# Swapping side chains on a minibinder for Endonuclease V

The target is Endonuclease V from an uncultured Sulfurovum species, possibly just one domain of it, and the binder is a 66-residue miniprotein. Every structure and binding change here is a computational prediction, not an experimental observation.

Target sequence: MIYALDVQYNGDKNGLVACLGFKNWEDEKAFYTKTDFIEHIEPYKAGSFYKRELPCLLEALKDLDDIKCIVVDGYVWLEEPTHYGLGMHLYDALNSSTPIIGVAKTLFTNTPKECELLRGESSKPLFVTSVGIELDVAKRYIEKMHGKYRFPTLLKEVDSLAREKLEGGK

Starting binder: DEEEEQDIEYILMAKLHLMKQTDYLKELIEEGASRRRVAYQAGHVVEAYRLLAAGIRRRALRRARR

A model of the two together, with the target as the first chain:
Amino acid sequence: MIYALDVQYNGDKNGLVACLGFKNWEDEKAFYTKTDFIEHIEPYKAGSFYKRELPCLLEALKDLDDIKCIVVDGYVWLEEPTHYGLGMHLYDALNSSTPIIGVAKTLFTNTPKECELLRGESSKPLFVTSVGIELDVAKRYIEKMHGKYRFPTLLKEVDSLAREKLEGGK
Amino acid sequence: DEEEEQDIEYILMAKLHLMKQTDYLKELIEEGASRRRVAYQAGHVVEAYRLLAAGIRRRALRRARR
């Protein structure tokens, strides 16, 4: 199973993590969806920016079997692989054994051109990073995901699920 | 130096966070979202900026002590 994750927050109060599972990269429909409400969110701490978000991702994954690959909204690494993003911290927390693909809508300064991926008729690229899987392979997978728009159908779905459930729960 | 690398990582991640919050605010405005939603997200942008500034200041203070 391939899993896509997204987390949304209400300030420093609470948050919601959405998990969407699918079997094939080209799938239009999720095979599995789950949301977990996080009652207490750690504030951002000096020196360890990732420590707020990583536990939320790990909570979403803790009961899942047969994790083939994980897609996160954001960057695996920033500018170059030695500068850890959230995806690299996730990879390490999973014992460096599960491929992680980061897909971001926002260009981070100095992101290499090779990370750019154009989809559909959009002139605005997505930005792909990876660990545990070669970048060119990761880009091909994201490119062939279902949808005619810049952002794949299932990645948009997991983001919408997180936002809608959080707003509905207040 | 491990402290320097931690400071750089924090600053890069905080910068990305600010850019993401700013982009989402722009999307809400473009979609014609309610005043309340826009104001709420603007608060997130302000907070993201404060996080980045804190990291920059911490690094500067550490470097000055060397």
């Amino acid at each position: 199973m391939i899993y896509a994750l997204d987390v949304q927050y209400n300030g420093d109060k609470n948050g919601l993590v959405a998990c969407l599972g699918f079997k094939n990269w080209e799938d239009e429909k999720a095979f599995y969806t789950k949301t977990d409400f996080i009652e207490h969110i750690e504030p951002y701490k000096a020196g360890s920016f990732y420590k707020r978000e990583l536990p939320c991702l790990l909570e979403a994954l803790k009961d899942l079997d047969d994790i083939k690959c994980i897609v996160v909204d954001g960057y695996v690494w920033l500018e170059e692989p030695t500068h850890y993003g959230l995806g690299m911290h996730l990879y390490d927390a999973l014992n460096s054994s599960t491929p992680i693909i980061g897909v971001a809508k926002t260009l981070f300064t100095n992101t290499p051109k090779e990370c750019e991926l154009l989809r559909g008729e959009s002139s605005k690229p997505l930005f792909v990073t990876s660990v545990g899987i070669e970048l060119d392979v990761a880009k091909r997978y994201i490119e062939k995901m279902h949808g005619k728009y810049r952002f794949p159908t299932l990645l948009k779905e997991v983001d919408s699920l997180a936002r809608e459930k959080l707003e509905g729960g207040k | 130096d491990e402290e320097e690398e931690q400071d750089i990582e924090y600053i890069l991640m905080a910068k990305l966070h600010l850019m993401k919050q700013t982009d989402y605010l722009k999307e809400l405005i473009e979609e014609g979202a309610s005043r309340r939603r826009v104001a709420y997200q603007a608060g997130h942008v302000v907070e993201a900026y404060r996080l980045l500034a804190a990291g920059i200041r911490r690094r500067a203070l550490r470097r000055a002590r060397r």

The starting design meets the target with two helices. Helix 1 makes most of the contacts: the binder's Y10, M13, A14 and H17 surround the target's F49, while its L12, K15, L16 and M19 gather around the target's F108. From helix 2, the binder's L51 and R58 reach the target loop holding Y44 and A46, and its R37 pairs with the target's E167.

Each variant is built from and compared with the reference, meaning the best design so far. Swaps are always in the binder.

## 1. L12A+K15Y+K20T+D23T

All four positions lie on helix 1. L12 rests against the target's L78, H83 and F108, and K15 touches the target's F108 and hydrogen-bonds to its T109. K20 and D23 hydrogen-bond to the target's D73 backbone and T106, respectively.

In terms of predicted binding, these swaps make the binder far inferior to the reference. No reliable pose emerges. Removing nonpolar bulk and several polar links together may be too much, but no single swap can be blamed.

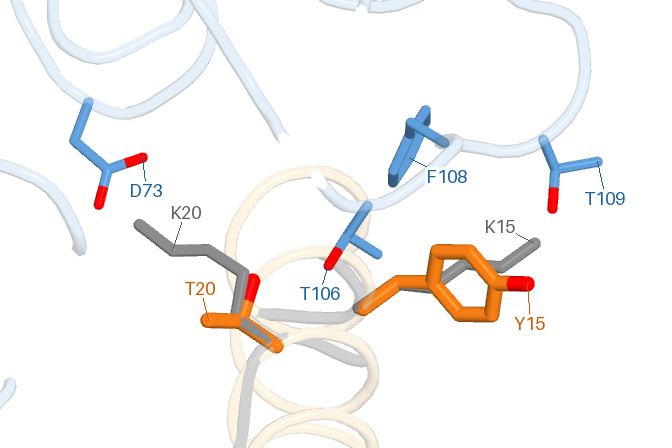
K20T and K15Y, laid onto the reference pose near the target's D73, T106, F108 and T109, with old side chains gray, new ones orange and target residues blue. The close-ups each come from a single predicted structure, whose polar contacts are dashed; the text counts only contacts that most of the models share.

## 2. L16A

L16, on helix 1, lies against the target's Y75 and F108.

The L16A variant is predicted to bind more avidly than the reference, and it becomes the new reference. Alanine keeps the target's F108 and touches its L78 instead of Y75. Space may be tight here, so a methyl group could let the helix settle more comfortably than a leucine does.

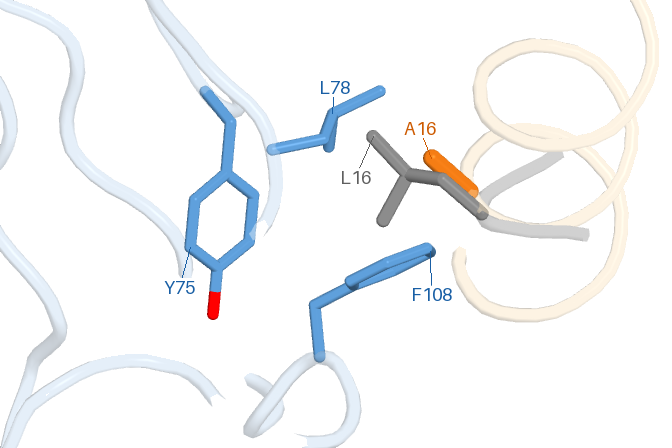
L16A with the target's Y75, L78 and F108.

## 3. L12R

L12 sits on the target patch formed by L78, H83 and F108.

The modelled interface after L12R is much less stable, and the swap is dropped. The binder has no dependable placement, so there are no new contacts to explain the loss. One possibility is that, in this version of the binder, the long, charged arginine cannot find a position that makes up for the leucine's packing.

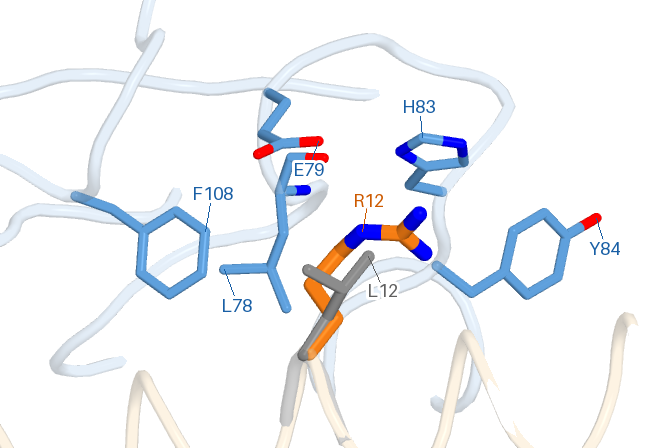
L12R laid onto the reference pose, beside the target's L78, E79, H83 and F108.

## 4. M13Y

M13, on helix 1, nestles among the target's F49, Y50, G85, L86 and H89.

The prediction for M13Y is sharply reduced binding. Tyrosine keeps most of these neighbors and hydrogen-bonds to the target's E53, but loses its H89. A rigid ring probably fits this pocket less well than flexible methionine, and the new hydrogen bond does not appear to compensate.

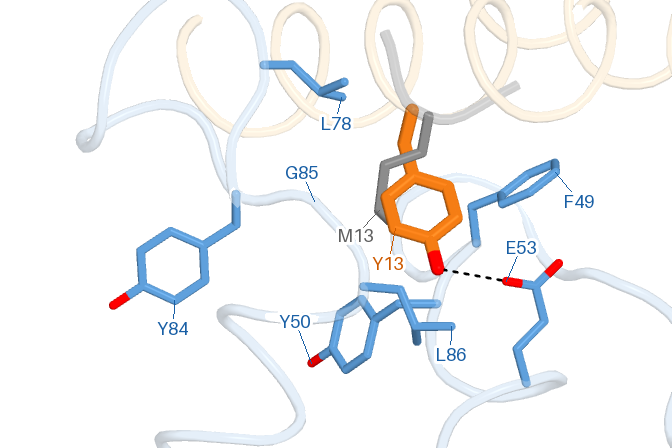
M13Y among the target's F49, Y50, E53, G85 and L86.

## 5. Q6R+Y24F+E27W+Y40F

On helix 1, Q6 grazes the target's G47 and S48, Y24 leans on its R163, and E27 forms a salt bridge with its K105. On helix 2, Y40 only brushes the target's N10.

This set is expected to lower affinity for the target. The binder's R6 finds no lasting partner, its F24 and W27 both lie against the target's R163, and its F40 meets the target's N10. The lost salt bridge is a plausible cost, though the other swaps may contribute.

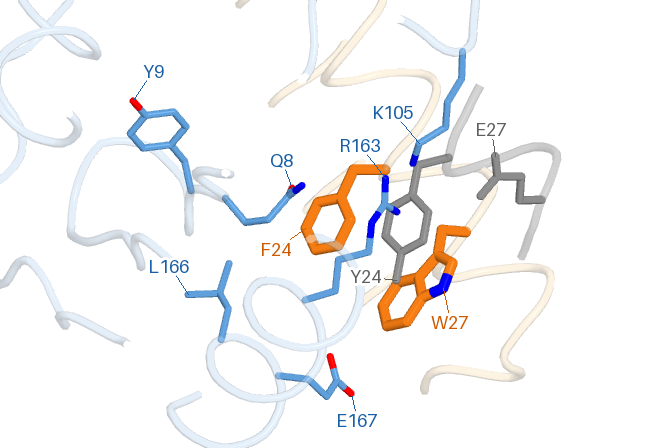
Y24F and E27W near the target's K105, R163 and E167.

## 6. E9K

E9, early in helix 1, hydrogen-bonds to the target's H89.

Compared with the reference, the binder carrying E9K shows a large loss of predicted affinity. Lysine lies against the target's H83 instead. The binder's M13 also loses touch with the target's G85, and its K15 loses the hydrogen bond to the target's T109. Glutamate can accept a hydrogen bond from histidine and a charged lysine cannot, so this link may help hold the helix in place.

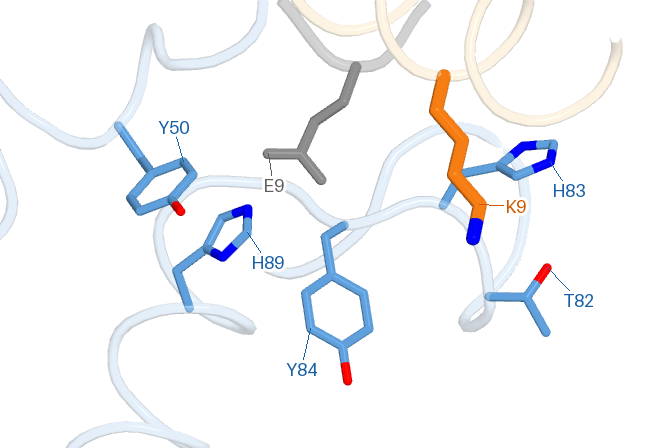
E9K with the target's H83, Y84 and H89.

## 7. E9R+L12I+M19F+R37L

E9 bonds to the target's H89, L12 covers its L78, H83 and F108, and M19 touches its T106 and F108. On helix 2, R37 forms a salt bridge with the target's E167.

For binding, the combination is predicted to be far inferior to the reference, and it yields no trustworthy pose. Reversing the charge at binder position 9 echoes variant 6, but it is not separated from the other swaps here.

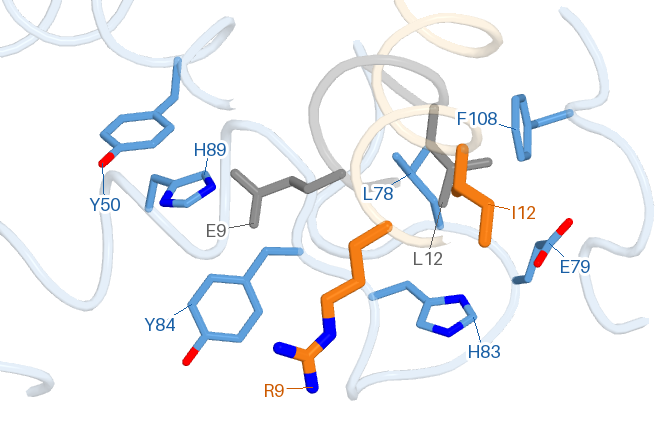
L12I and E9R near the target's L78, H83, H89 and F108.

## 8. A14I+Y24K+Y40D+L51K

A14 touches the target's F49, Y24 rests on its R163, and Y40 skims its N10. L51, on helix 2, contacts the target's Y44 and F49.

This variant is predicted to bind much less avidly than the reference. Its placement is uncertain, so any reason is a guess. Isoleucine could crowd the target's F49, and the binder's new K24 puts a positive charge near the target's R163.

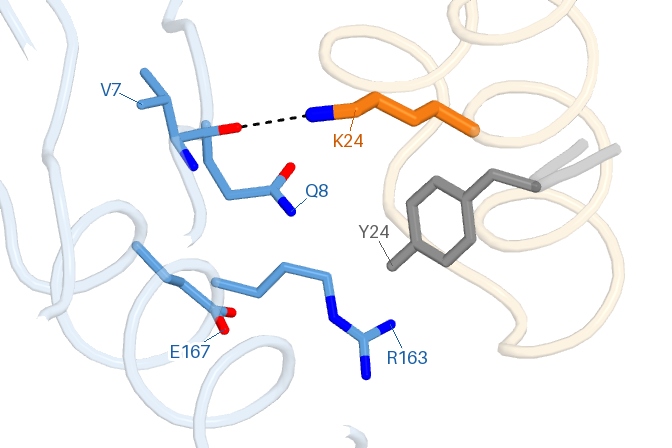
Y24K near the target's Q8, R163 and E167.

## 9. M13L

M13 reaches into the target pocket lined by F49, Y50, G85, L86 and H89.

The computed interface after M13L is less stable. Leucine keeps the target's F49 and G85 and picks up L78, but no longer reaches Y50, L86 or H89. Together with M13Y, this suggests that the pocket needs methionine's long, unbranched shape as well as a nonpolar surface.

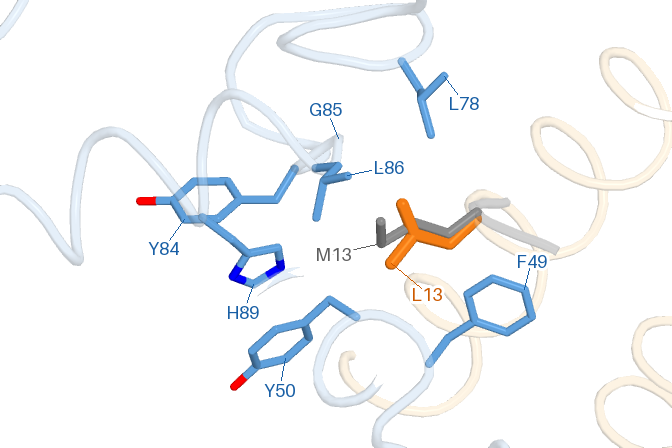
M13L among the target's F49, Y50, L78, G85, L86 and H89.

## 10. E27Y

E27, toward the end of helix 1, pairs with the target's K105.

The predicted effect of E27Y is reduced binding. Tyrosine makes no consistent contact with the target. Elsewhere, the binder's H44 gains a hydrogen bond to the backbone of the target's Y9, while its K15 loses the one to the target's T109. The charge pair probably matters, as variant 5 also hints: an aromatic ring cannot supply the negative charge that attracts lysine.

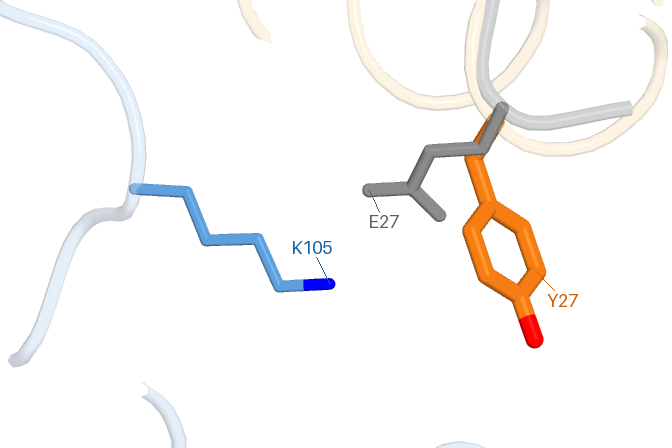
E27Y beside the target's K105.

## 11. L12R+Y40F+L51S+R58T

L12 contacts the target's L78, H83 and F108. On helix 2, Y40 is at the fringe of the target's N10, L51 lies against its Y44 and F49, and R58 touches its A46.

These swaps are expected to raise affinity, and the variant becomes the reference. The binder's R12 keeps leucine's neighbors while adding a salt bridge to the target's E79 and a hydrogen bond to its H83. F40 now touches the target's E167, S51 keeps only its Y44, and T58 stays on its A46.

Elsewhere, the binder's E47 pairs with the target's R52, H44 bonds to the backbone of the target's Y9, and D23 sits closer against the target's T106. The binder's K15 and M19 lose their links to the target's T109 and T106, respectively.

L12R alone is strongly unfavorable in variant 3, so context seems to matter. The smaller side chains on helix 2 may let the binder shift into a position that suits arginine, but no one swap can take the credit.

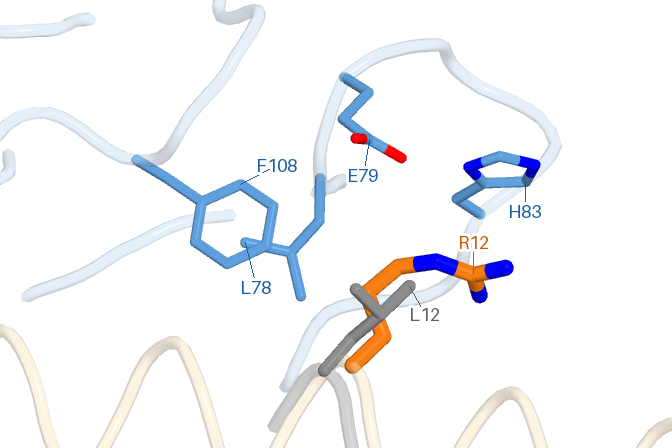
L12R with the target's L78, E79, H83 and F108.

## 12. D23Q+R37N+F40T+T58L

D23 touches and hydrogen-bonds to the target's T106. R37 now only grazes the target's E167, F40 rests against that same residue, and T58 meets the target's A46.

Relative to the reference, this binder shows a large drop in computed affinity. No convincing pose forms. Shortening binder residues 37 and 40 may withdraw support from the target's E167, though the cause remains unresolved.

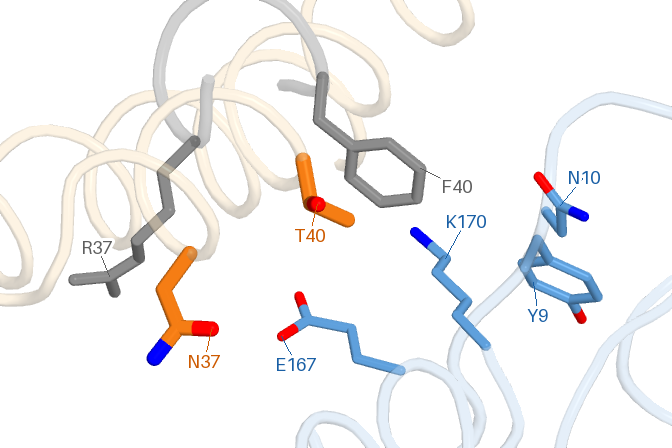
F40T and R37N near the target's Y9, N10, E167 and K170.

## 13. Q6D+Y10N+A14L+K20I

Q6 touches the target's G47, and Y10 spreads along the target's stretch from Y44 to F49. A14 meets the target's F49, and K20 now forms a salt bridge with its D73.

In predicted binding, these swaps leave the binder far behind the reference, without a reliable pose. Losing the broad tyrosine ring, crowding the target's F49 and removing a charge pair could each contribute.

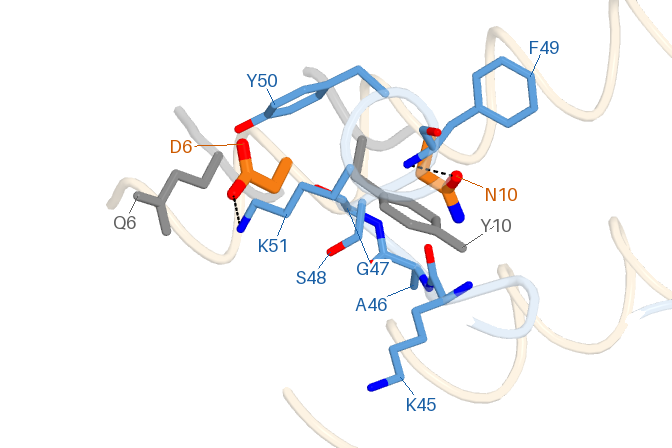
Y10N and Q6D beside the target's K45, A46, G47, S48 and F49.

## 14. E47V

E47, on helix 2, forms a salt bridge with the target's R52.

The E47V variant is expected to bind far less avidly than the reference, and its position on the target becomes uncertain. Valine is short, uncharged and a poor helix former. It probably leaves the target's arginine without a partner in a polar part of the interface.

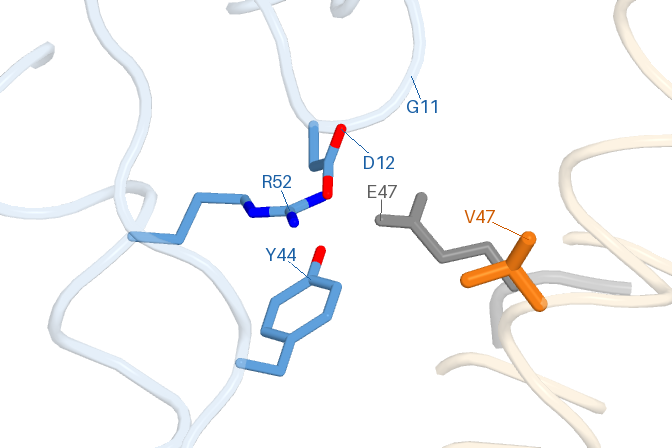
E47V laid onto the reference pose, near the target's G11, D12, Y44 and R52.

## 15. E9K+Y10F+M19L+Y24H

E9 bonds to the target's H89, and Y10 lines the target from Y44 to F49. M19 touches the target's F108, and Y24 its R163.

The interface after these swaps is predicted to be much less stable, with no dependable pose to inspect. E9K is costly by itself in variant 6 and could account for this, so little can be said about the other swaps.

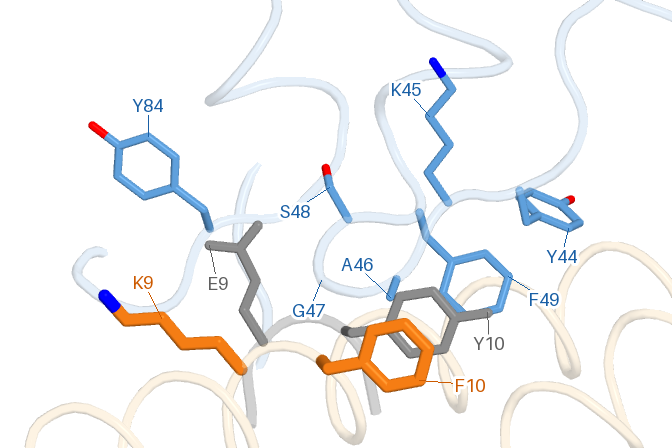
Y10F and E9K near the target's Y44, A46, G47, F49 and Y84.

## 16. Y10F+A16H+Y24E+E47K

Y10 runs along the target from Y44 to F49, and A16 sits against the target's L78 and F108. Y24 leans on the target's R163, and E47 pairs with its R52.

The prediction here is reduced binding, so the reference stands. The binder's F10 retains only the target's K45, A46 and F49, and its H16 touches the target's T106 and F108. E24 pairs with the target's R163 but comes near its like-charged D73. K47 trades the target's R52 for a salt bridge to its D12.

The binder's E9 also switches from the target's H89 to H83, its R12 loses the target's L78 and the hydrogen bond to H83, and its M13 gains the target's L78 and F108. The new salt bridges apparently do not make up for this rearrangement of helix 1.

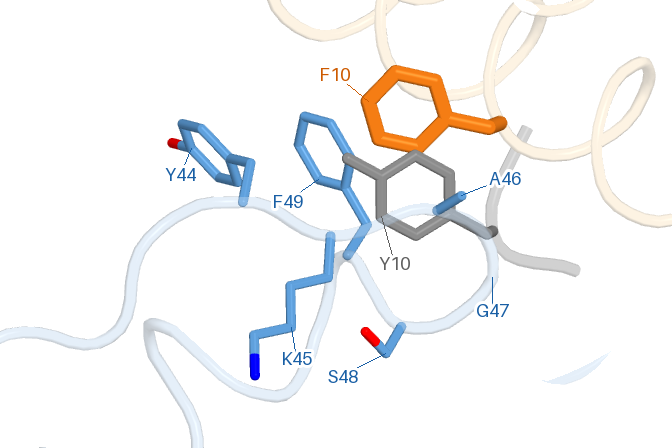
Y10F along the target's Y44, K45, A46, G47, S48 and F49.

## The resulting design

Variant 11 is the overall best, carrying L12R+L16A+Y40F+L51S+R58T relative to the start. It is predicted to bind far better than the starting design, and its interface is modelled with confidence.

Final binder: DEEEEQDIEYIRMAKAHLMKQTDYLKELIEEGASRRRVAFQAGHVVEAYRSLAAGIRTRALRRARR

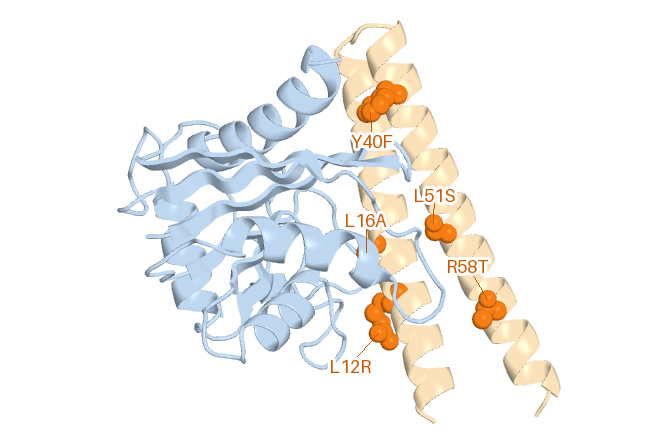
The whole final complex, with the target pale blue, the binder pale orange and side chains that differ from the start as orange spheres.

## What this target wants from a binder

The predictions favor a helix seated against the target's F49 and F108. Binder position 13 does best with flexible methionine, and position 16 with small alanine. Tyrosine at 10 and alanine at 14 complete the packing around the target's F49, though neither is tested alone.

Around this core, the predictions favor glutamates at binder positions 9, 27 and 47, facing the target's H89, K105 and R52. The binder's K20, D23 and Y24 meet the target's D73, T106 and R163, but the evidence for keeping them comes only from combined swaps. Arginine at binder position 12 reaches the target's E79, yet it is favored only in the company of F40, S51 and T58 on helix 2.

The changes to avoid, by these predictions, are a ring or a branched side chain at binder position 13, a positive charge at 9, and trading the glutamates at 27 or 47 for uncharged, hydrophobic residues. A new hydrogen bond or salt bridge is not enough by itself: it seems to help only when the surrounding fit is preserved.